# Designing a Nanobody Against a Loop-Rich Uridine Kinase Site

An exposed tryptophan is the landmark of this site: a broad aromatic surface on a loop, with acidic residues not far away. The target is uridine kinase from *Roseivirga pacifica*, an enzyme that phosphorylates uridine. The binder is a nanobody, a single antibody domain that makes most of its contacts through three loops, CDR1, CDR2 and CDR3. All structures and outcomes here are computed, not measured: they rest on a model's own confidence in each interface.

Target sequence: MAKLILIGGISRSGKSSLAQYLAQHLPHATHIDQDEFVLPVHQIPKINDRTDWETPESIDWQQLIAKVKESLNNHSYVLLEGIFAFQNEALNDQADLKVMLKLPKEEFLVKRRKEQRWGEEPEWFLEHVWKANLIHCNPHQTTIDLTFNGIQPNEFSKIQDKIELLP

Starting nanobody: QVQLVESGGGLVQSGDSLRLSCTASGRLPSTTQYGWYRQAPGKRRELVADITYRGTTDYADSVKGRFTISRDNTKDTVYLQMNSLKPEDTAVYYCNAESRFFSSGYWGKGTQVTVSS

This is the structural model for those sequences.
């Protein structure tokens, strides 16, 4: 029976790295990146004359849920990762394991300031990302099975072990 | 920094077709969305079409059925196929890129499309 793993948490917390690791080390696994399932920009709310990507309303949930269902039919393990991973009730109800990756604010800021591939990020933008991620990575009416604060790569196999023990 | 370069504009006759291209510098994030906007003299810039990374499209009513937006993610390029052009399509066409990783959107310098009657 296919297993759905939700990996949530704040930006730069290691969600993508963990999901990639699990997809490589679990049999017949696939990684779904929530960031690929955004609504058209004009349908997303604005903040300071900019599209507010940092809200669950930015996600095309219909398309994302359809991808998850298709993937569960074709794989033994589906790893869905994203800041908003716990913000959809149907996915929460379907999930076999929910993993939260936390990160201290200071570490988040250091990581974001060092990586400016797309240009400099002003302080108002960094503060908005932090606050919105913190608000929206927290679950509504669901429990988290595993939580890590500042996860290290040598801890990924612990999560793999838990997944392989799922009934 | 992201730089967007449009090409494919020109002078054509009513009923003709044109294909606009816009190429972004380097690889862009998966959340990047492209849009084509246009601005005729004395008018406000208006959305023509946009497209998400996964290919979800939207169009202005005035171009539905005549224009098609598409993208090639391997080349960080977006296209606008413009068929059955009309004089009212005359404008400067601008490429736009938006992403959660940009503090503000990026715009090309524009390419002129002129449709004679």
């Amino acid at each position: 029976m296919a297993k759905l793993i939700l990996i949530g948490g704040i930006s730069r917390s290691g969600k993508s790295s963990l999901a990639q690791y699990l997809a490589q080390h679990l049999p017949h696994a696939t990684h779904i990146d929530q960031d690929e399932f955004v609504l058209p920009v004009h349908q997303i709310p604005k903040i300071n004359d900019r599209t507010d990507w940092e809200t669950p309303e930015s996600i095309d949930w219909q398309q994302l849920i359809a991808k998850v269902k298709e993937s569960l039919n074709n794989h033994s393990y589906v790893l869905l990762e994203g800041i908003f991973a716990f913000q959809n009730e149907a996915l929460n109800d379907q999930a076999d394991l929910k993993v939260m990756l936390k990160l201290p604010k200071e570490e988040f800021l250091v990581k974001r300031r060092k990586e400016q591939r797309w240009g400099e990020e002003p302080e108002w933008f960094l503060e908005h990302v932090w606050k919105a991620n913190l608000i929206h990575c927290n679950p509504h009416q669901t429990t988290i099975d595993l939580t890590f604060n500042g996860i290290q790569p040598n801890e990924f196999s612990k999560i793999q072990d838990k997944i392989e023990l799922l009934p | 920094q992201v730089q967007l370069v449009e090409s494919g504009g020109g002078l054509v006759q009513s009923g003709d077709s044109l294909r606009l291209s816009c190429t972004a510098s380097g690889r862009l994030p998966s959340t990047t969305q492209y849009g084509w906007y246009r601005q005729a003299p004395g008018k406000r810039r208006e959305l023509v079409a946009d497209i998400t990374y996964r290919g979800t499209t939207d169009y202005a009513d005035s171009v539905k059925g005549r224009f098609t937006i598409s993208r090639d993610n391997t080349k960080d390029t977006v296209y606008l196929q413009m068929n059955s052009l009309k004089p009212e399509d005359t404008a400067v066409y601008y490429c736009n890129a938006e992403s959660r990783f940009f503090s503000s959107g990026y715009w090309g310098k524009g390419t002129q499309v002129t449709v004679s009657s």

Residues are numbered sequentially along each chain. The landmark is the target's Trp118. In the starting model, the nanobody's Pro29, Phe101 and Phe102 lie against it, and Tyr106 hydrogen-bonds to its backbone. The target's Asp33, Asp35, Glu36 and Glu54 supply negative charge. Between these features runs the target loop Val38–Val41, where the nanobody's Gln33 is seated. Each candidate below changes the best design so far, and a mutation is kept only when its candidate ranks higher.

## S30K + R100M

This candidate puts lysine at position 30 in CDR1 and methionine at position 100 in CDR3. It is predicted to be deleterious, so the start remains the best design so far. The original Arg100 forms salt bridges with the target's Asp35 and Glu54 and rests on Trp53. Met100 still touches Asp35 and Trp53, but without charge. Lys30 gains a salt bridge with the target's Glu36, where Ser30 has only slight contact. Perhaps the new charge pair does not make up for the two lost, though the mutations are not tested separately here.

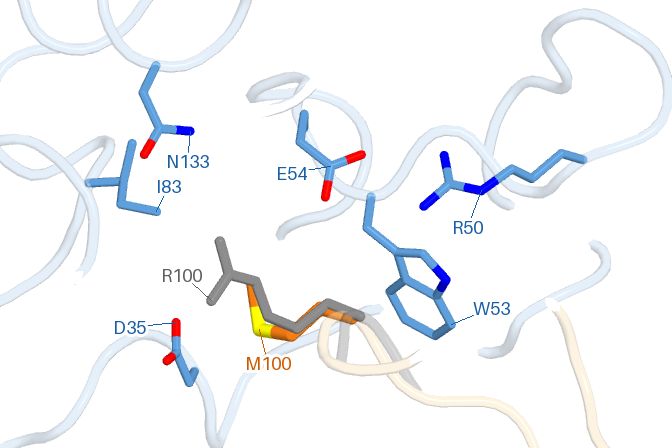
Close-up of R100M, with the old side chain in gray, the new one in orange and target residues, including Asp35, Trp53 and Glu54, in blue. Each close-up shows one of several predicted models, with close polar atoms joined by dashes; the text goes by what most predictions agree on, which may be fewer bonds.

## Q33W + D58L

Here CDR1 receives a tryptophan and CDR2 a leucine. The calculation strongly disfavors the pair, and neither mutation is kept. Gln33 hydrogen-bonds through its side chain to the backbone of the target's Leu39 and Val41, and touches Val38, Pro40, Val41 and Trp53. Asp58 hydrogen-bonds to the target's His42. The model cannot place the new side chains reliably, so there are no new contacts to compare. Tryptophan's much greater bulk may be hard to fit where Gln33 sits.

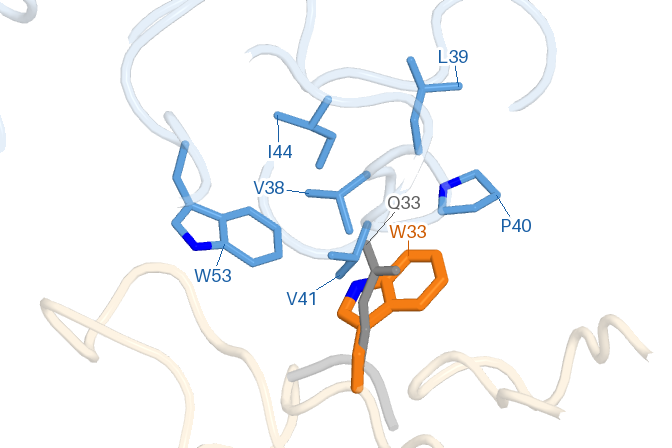
Close-up of Q33W beside the target's Val38, Leu39, Pro40, Val41 and Trp53.

## R27L + L28D

Two neighbors at the start of CDR1 change: Arg27 to leucine and Leu28 to aspartate. The candidate is expected to reduce affinity greatly, and the best design so far stands. Both original side chains make only slight contact with the target's Trp118. The mutated interface is not modelled with confidence, and such minor starting contacts do not explain so large a drop.

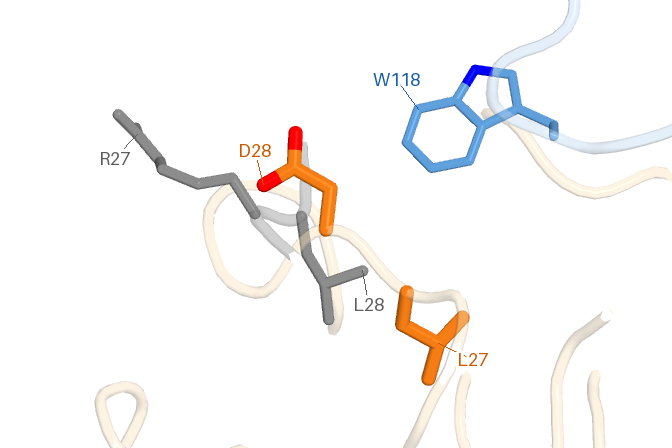
Close-up of R27L and L28D near the target's Trp118.

## D50N

A single mutation in CDR2 replaces a negatively charged side chain with a neutral one of similar size. It is predicted to strengthen binding, and Asn50 is carried forward. Asp50 hydrogen-bonds to the target's His42, whereas Asn50 merely comes near Pro40 and Val41. The binder's Glu98 also loses its contact with the target's Val41. The listed contacts therefore do not explain the gain. One possibility is that removing a negative charge helps against a site with several acidic residues.

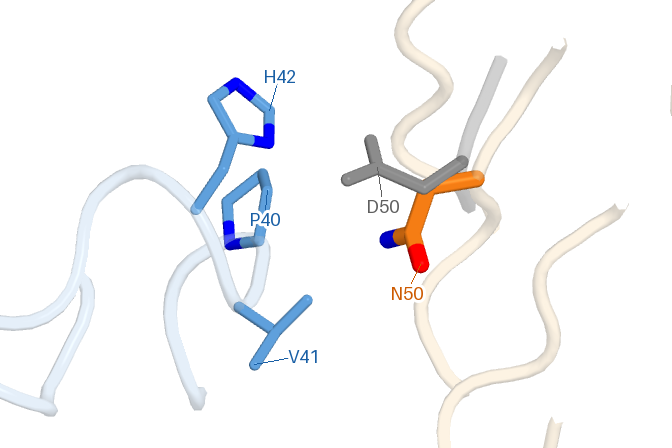
Close-up of D50N beside the target's Pro40, Val41 and His42.

## L28F + F101V

This candidate adds an aromatic ring in CDR1 and removes one from CDR3. It is predicted to be neutral, so the best design so far is unchanged. Phe28 now lies against the target's Trp118, and the smaller Val101 still touches it. Elsewhere, the binder loses Arg27's backbone hydrogen bond to Trp118, Glu98's contact with Trp53 and Ser103's contact with Pro122. The gain and the losses may roughly cancel.

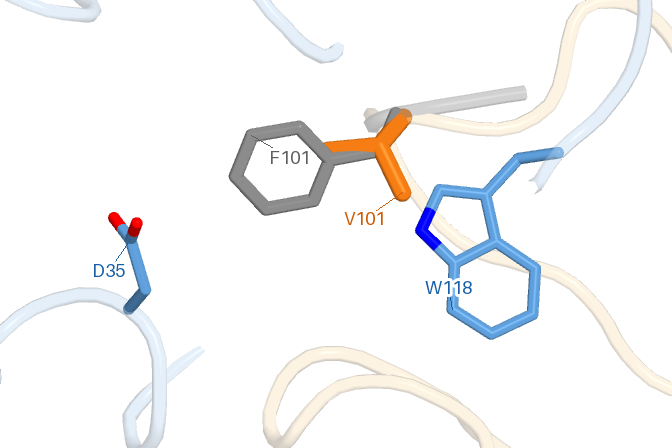
Close-up of F101V beside the target's Asp35 and Trp118.

## T31N + N50D

Asparagine enters CDR1 at position 31, while position 50 returns to aspartate. Together the changes are predicted to weaken binding, and both are dropped. Asn31 keeps Thr31's contact with the target's Asp35. Asp50 sits near Pro40, Val41 and His42 but does not regain its hydrogen bond to His42. Glu98 touches Val41 again, while Arg100 comes close to the target's like-charged Arg112. The result is consistent with a preference for a neutral residue at 50, but T31N could also contribute.

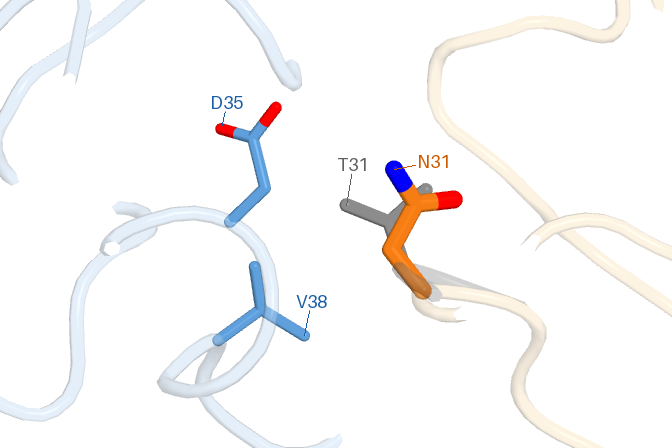
Close-up of T31N beside the target's Asp35 and Val38.

## R54I + R100W

Two arginines are replaced, one in CDR2 by isoleucine and one in CDR3 by tryptophan. The pair is predicted to be severely damaging and is not kept. Arg54 forms a salt bridge with the target's Glu36 and a hydrogen bond with Gln63. Ile54 still touches both, and Phe37 too, but only through packing. Trp100 likewise keeps contact with Asp35 and Trp53 while losing Arg100's salt bridges to Asp35 and Glu54. The likely cost is the loss of positive charge opposite acidic residues, although the two positions cannot be ranked.

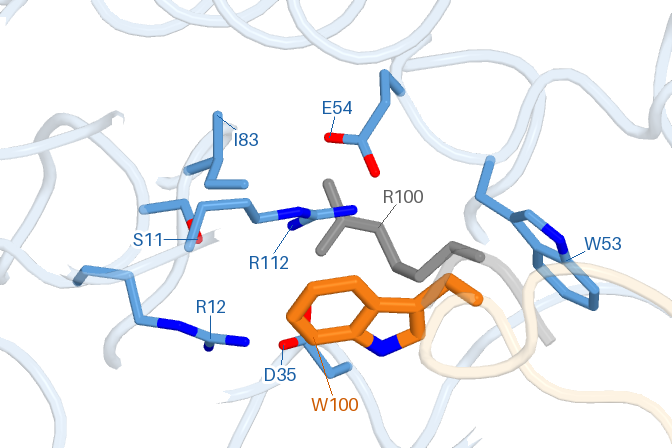
Close-up of R100W beside target residues including Asp35, Trp53, Glu54 and Arg112.

## S30K + D58I

Lysine is placed at position 30 again, this time with isoleucine at position 58 in CDR2. The calculation favors this candidate, which becomes the best design so far. Lys30 forms salt bridges with the target's Asp33 and Glu36, where Ser30 only comes close. Ile58 gives up Asp58's hydrogen bond to His42 and instead lies against Pro40 and Gln43, while Asn50 gains contact with His42. Opposite charges at position 30 offer a plausible reason, but the benefit belongs to the pair.

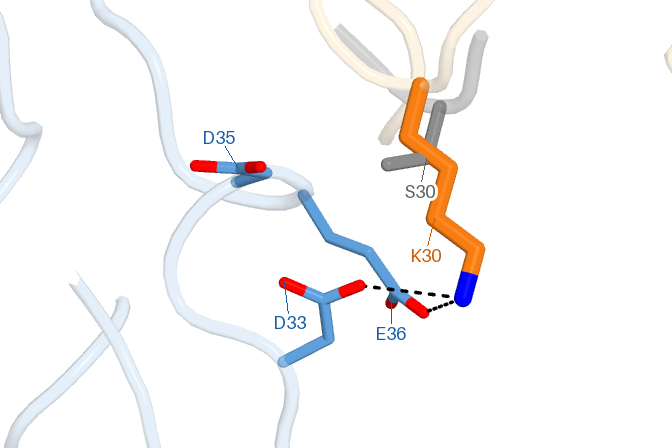
Close-up of S30K beside the target's Asp33, Asp35 and Glu36.

## Q33N

This single CDR1 mutation keeps the amide group but shortens the side chain. It is expected to reduce affinity sharply, so Gln33 stays. Gln33's side chain hydrogen-bonds to the backbone of the target's Leu39 and Val41 and touches Pro40 and Val41. Asn33 keeps only the bond to Leu39 and the contact with Val41. Asn50 picks up a hydrogen bond to Val41's backbone but leaves His42. The shorter side chain probably cannot reach everything that glutamine does.

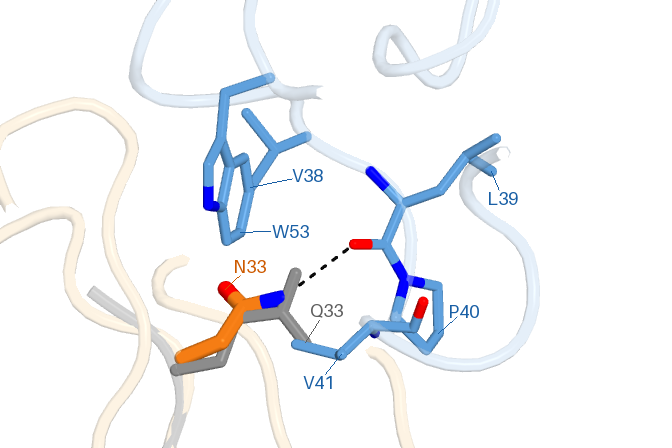
Close-up of Q33N beside the target's Val38, Leu39, Pro40, Val41 and Trp53.

## Y53R + F102L

Arginine replaces a tyrosine in CDR2, and leucine replaces a phenylalanine in CDR3. The combination is predicted to be highly deleterious, leaving the best design so far in place. Tyr53 lies against the target's Glu36, but Arg53 only skirts it and forms no salt bridge. Arg54 also loses its salt bridge with Glu36, and Lys30 its packing there. Leu102 still touches Trp118, without an aromatic ring. Crowding positive side chains around one glutamate may be part of the problem.

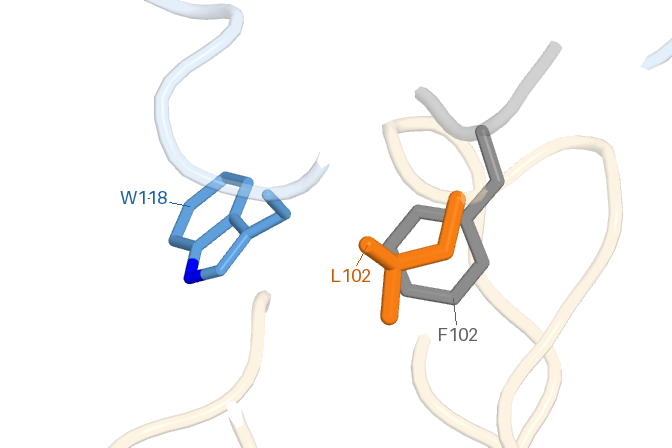
Close-up of F102L beside the target's Trp118.

## Q33E + S103K

Both mutations introduce charge: glutamate in CDR1 and lysine in CDR3. They are strongly disfavored by the calculation and are discarded. Gln33 has its usual bonds to the Leu39 and Val41 backbone, while Ser103 touches the target's Pro122, Trp124 and Phe125. Neither replacement is placed reliably. Glutamate is close to glutamine in size, so its negative charge is a reasonable suspect, but the lysine facing a largely nonpolar patch is another.

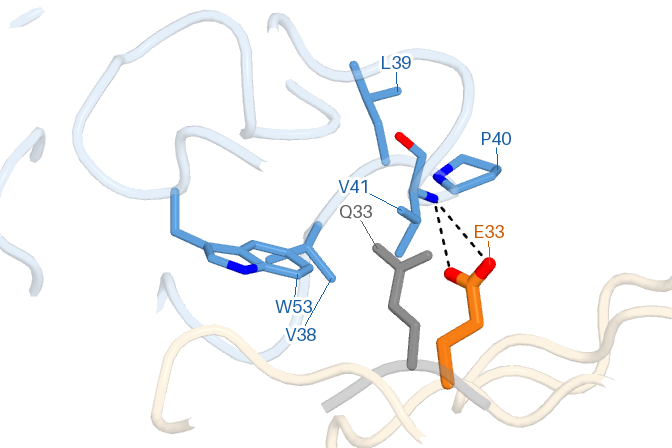
Close-up of Q33E beside the target's Val38, Leu39, Pro40, Val41 and Trp53.

## N50D + S103H

Aspartate returns at position 50, now joined by histidine at position 103. The pair is predicted to be damaging, and Asn50 and Ser103 remain. Asp50 hydrogen-bonds to the target's His42, and His103 touches the same Pro122, Trp124 and Phe125 as serine did. Lys30 and Arg100 even gain contacts, while the binder's Leu47 loses one with His42. These contacts do not account for the decline.

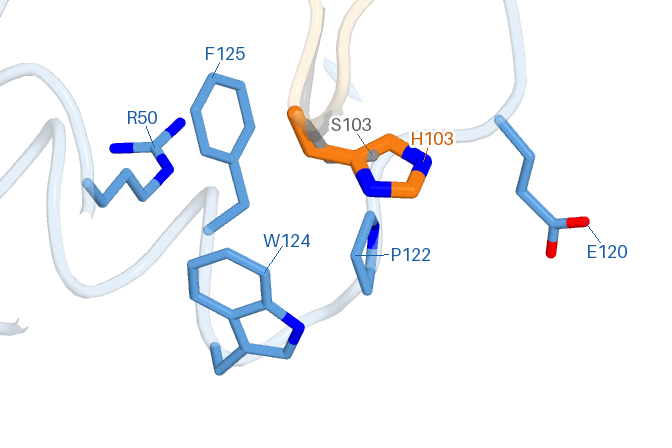
Close-up of S103H beside the target's Arg50, Glu120, Pro122, Trp124 and Phe125.

## T31L + Q33F

Two polar CDR1 residues become hydrophobic. This is predicted to weaken binding greatly, and neither change is retained. Thr31 touches the target's Asp35 and Val38, and Gln33 holds the Leu39 and Val41 backbone. The model gives no trustworthy placement for the replacements. Phenylalanine cannot make glutamine's side-chain hydrogen bonds, which may matter, but Leu31 is not ruled out as a cause.

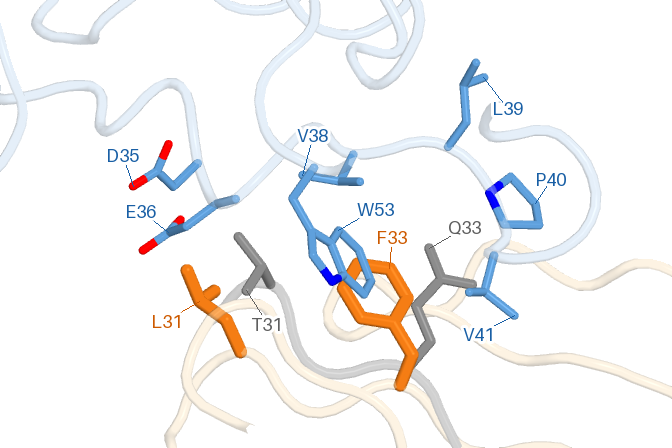
Close-up of T31L and Q33F beside target residues including Asp35, Val38, Leu39 and Val41.

## F101R + S103T

In CDR3, arginine replaces Phe101 and threonine replaces Ser103. The candidate is predicted to be advantageous and becomes the best design so far. Arg101 still touches the target's Trp118 and adds a salt bridge with Glu121, despite lying close to the like-charged Arg112. Thr103 keeps contact with Pro122 and Phe125, loses Trp124, and makes a backbone hydrogen bond to Arg50. Lys30 and Arg100 also gain contacts. The new salt bridge is a plausible contributor, but the two mutations share the credit.

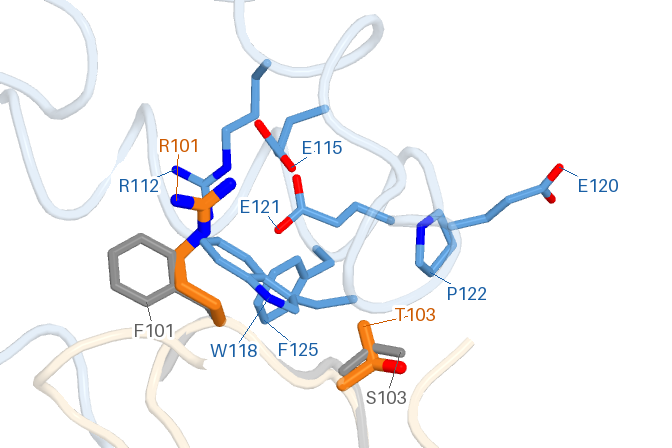
Close-up of F101R and S103T beside target residues including Arg112, Trp118, Glu121, Pro122 and Phe125.

## T52M

One CDR2 threonine becomes the longer, more flexible methionine. The change is predicted to be severely deleterious and is rejected. Both side chains touch the target's Pro40, so the direct contact hardly differs. Farther away, Lys30 loses its salt bridge with Asp33 and Arg27 its backbone hydrogen bond to Trp118. The larger side chain may disturb how the surrounding loops settle.

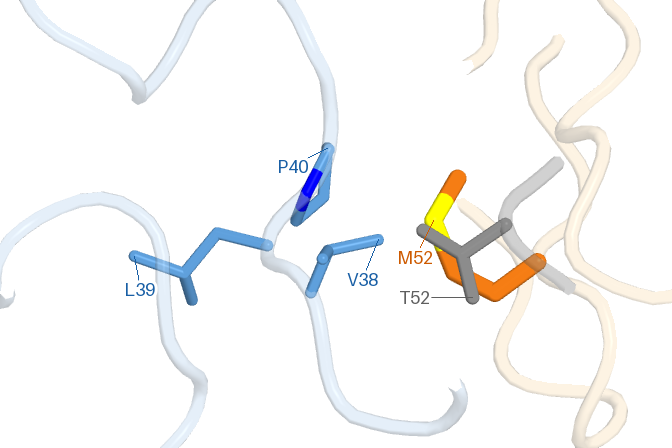
Close-up of T52M beside the target's Val38, Leu39 and Pro40.

## E98W + R100K

Tryptophan replaces a glutamate in CDR3, and lysine replaces a nearby arginine. The pair is expected to reduce affinity severely, so both originals stay. Trp98 gains hydrogen bonds to the backbone of the target's Val38 and Leu39 and contacts Leu39 and Pro40. Lys100 keeps a salt bridge with Asp35 but loses the one with Glu54. The whole binding pose also shifts, and Lys30's bridge to Asp33 disappears. New local contacts may therefore come at the expense of the wider arrangement.

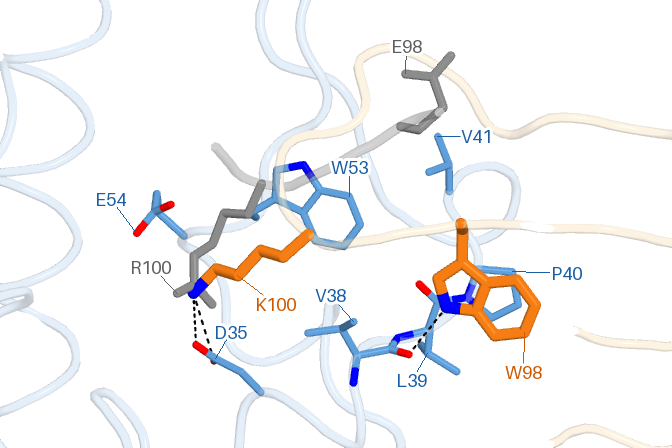
Close-up of E98W and R100K beside target residues including Asp35, Leu39, Pro40, Trp53 and Glu54.

## T52I

Isoleucine takes threonine's place at position 52, adding bulk and removing the hydroxyl. The calculation disfavors it by a wide margin, and Thr52 remains. Ile52 still touches the target's Pro40, but Lys30 loses its salt bridge with Asp33 and its packing against Asp35 and Glu36. As with methionine, extra size may be poorly accommodated here.

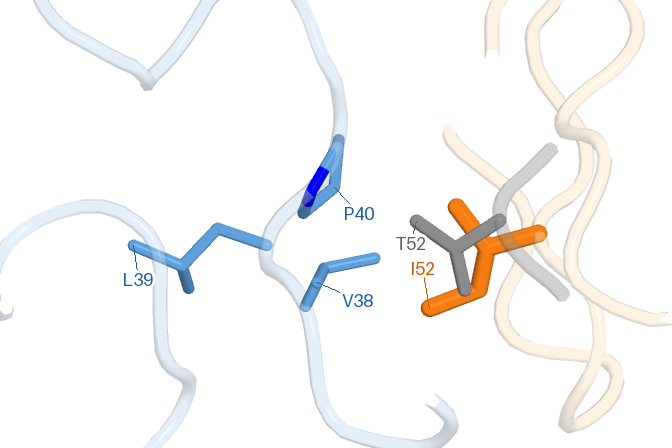
Close-up of T52I beside the target's Val38, Leu39 and Pro40.

## T52S + S99I

Position 52 now takes the smaller serine, while Ser99 in CDR3 becomes isoleucine. Together they are predicted to be very damaging, and the best design so far does not change. Ser52 loses threonine's contact with the target's Pro40. Ile99 lies against Trp118, while Phe102 leaves it for Arg50, Glu121 and Pro122. Ile99 may be displacing Phe102, but the serine could also be at fault.

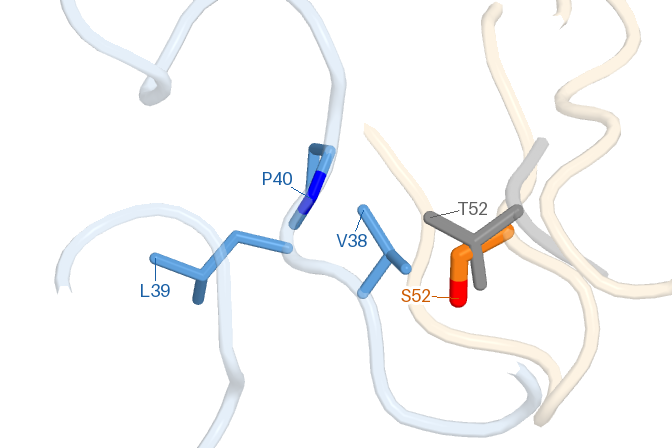
Close-up of T52S beside the target's Val38, Leu39 and Pro40.

## The best design overall

The best design is the F101R + S103T candidate, which also carries S30K, D50N and D58I. It is predicted to be a large improvement on the start, with a confidently modelled interface.

Final nanobody: QVQLVESGGGLVQSGDSLRLSCTASGRLPKTTQYGWYRQAPGKRRELVANITYRGTTIYADSVKGRFTISRDNTKDTVYLQMNSLKPEDTAVYYCNAESRRFTSGYWGKGTQVTVSS

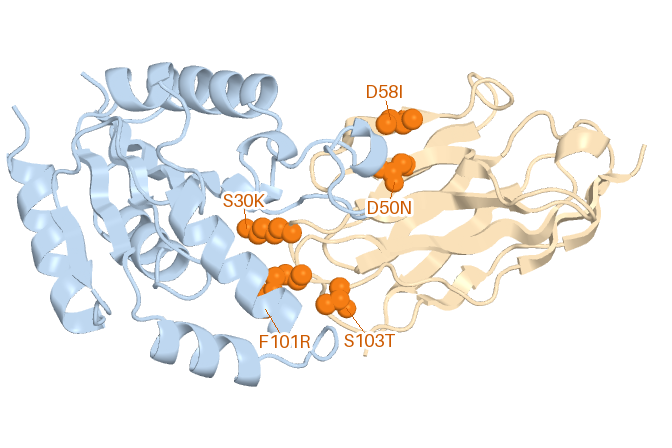
The whole final complex, with the target in pale blue, the binder in pale orange and the side chains that differ from the start as orange spheres.

## What this target wants from a binder

The predictions favor a binder that meets the target's acidic residues with well-placed positive charge. Arg100 pairs with Asp35 and Glu54, and every candidate that replaces it ranks lower, though always alongside another mutation. Lys30 and Arg101 add salt bridges in candidates that rank higher, again as parts of pairs. Charge alone is not enough: Y53R forms no salt bridge and belongs to a failed pair.

The clearest demands on shape come from positions 33 and 52. Gln33 suits the Leu39–Val41 backbone, and the shorter asparagine is strongly disfavored on its own; tryptophan, glutamate and phenylalanine fail in pairs. Thr52 suits Pro40, and methionine and isoleucine each fail alone, while serine fails in a pair. At position 50, neutral asparagine is favored over aspartate.

Around Trp118, the predictions support keeping Phe102 and the hydrogen bond from Tyr106. Next to it, threonine at 103 appears in a favored pair, while lysine and histidine appear in disfavored ones. The main things to avoid are oversized side chains at 33 and 52, lost positive charge at 100, and new contacts that disrupt established ones.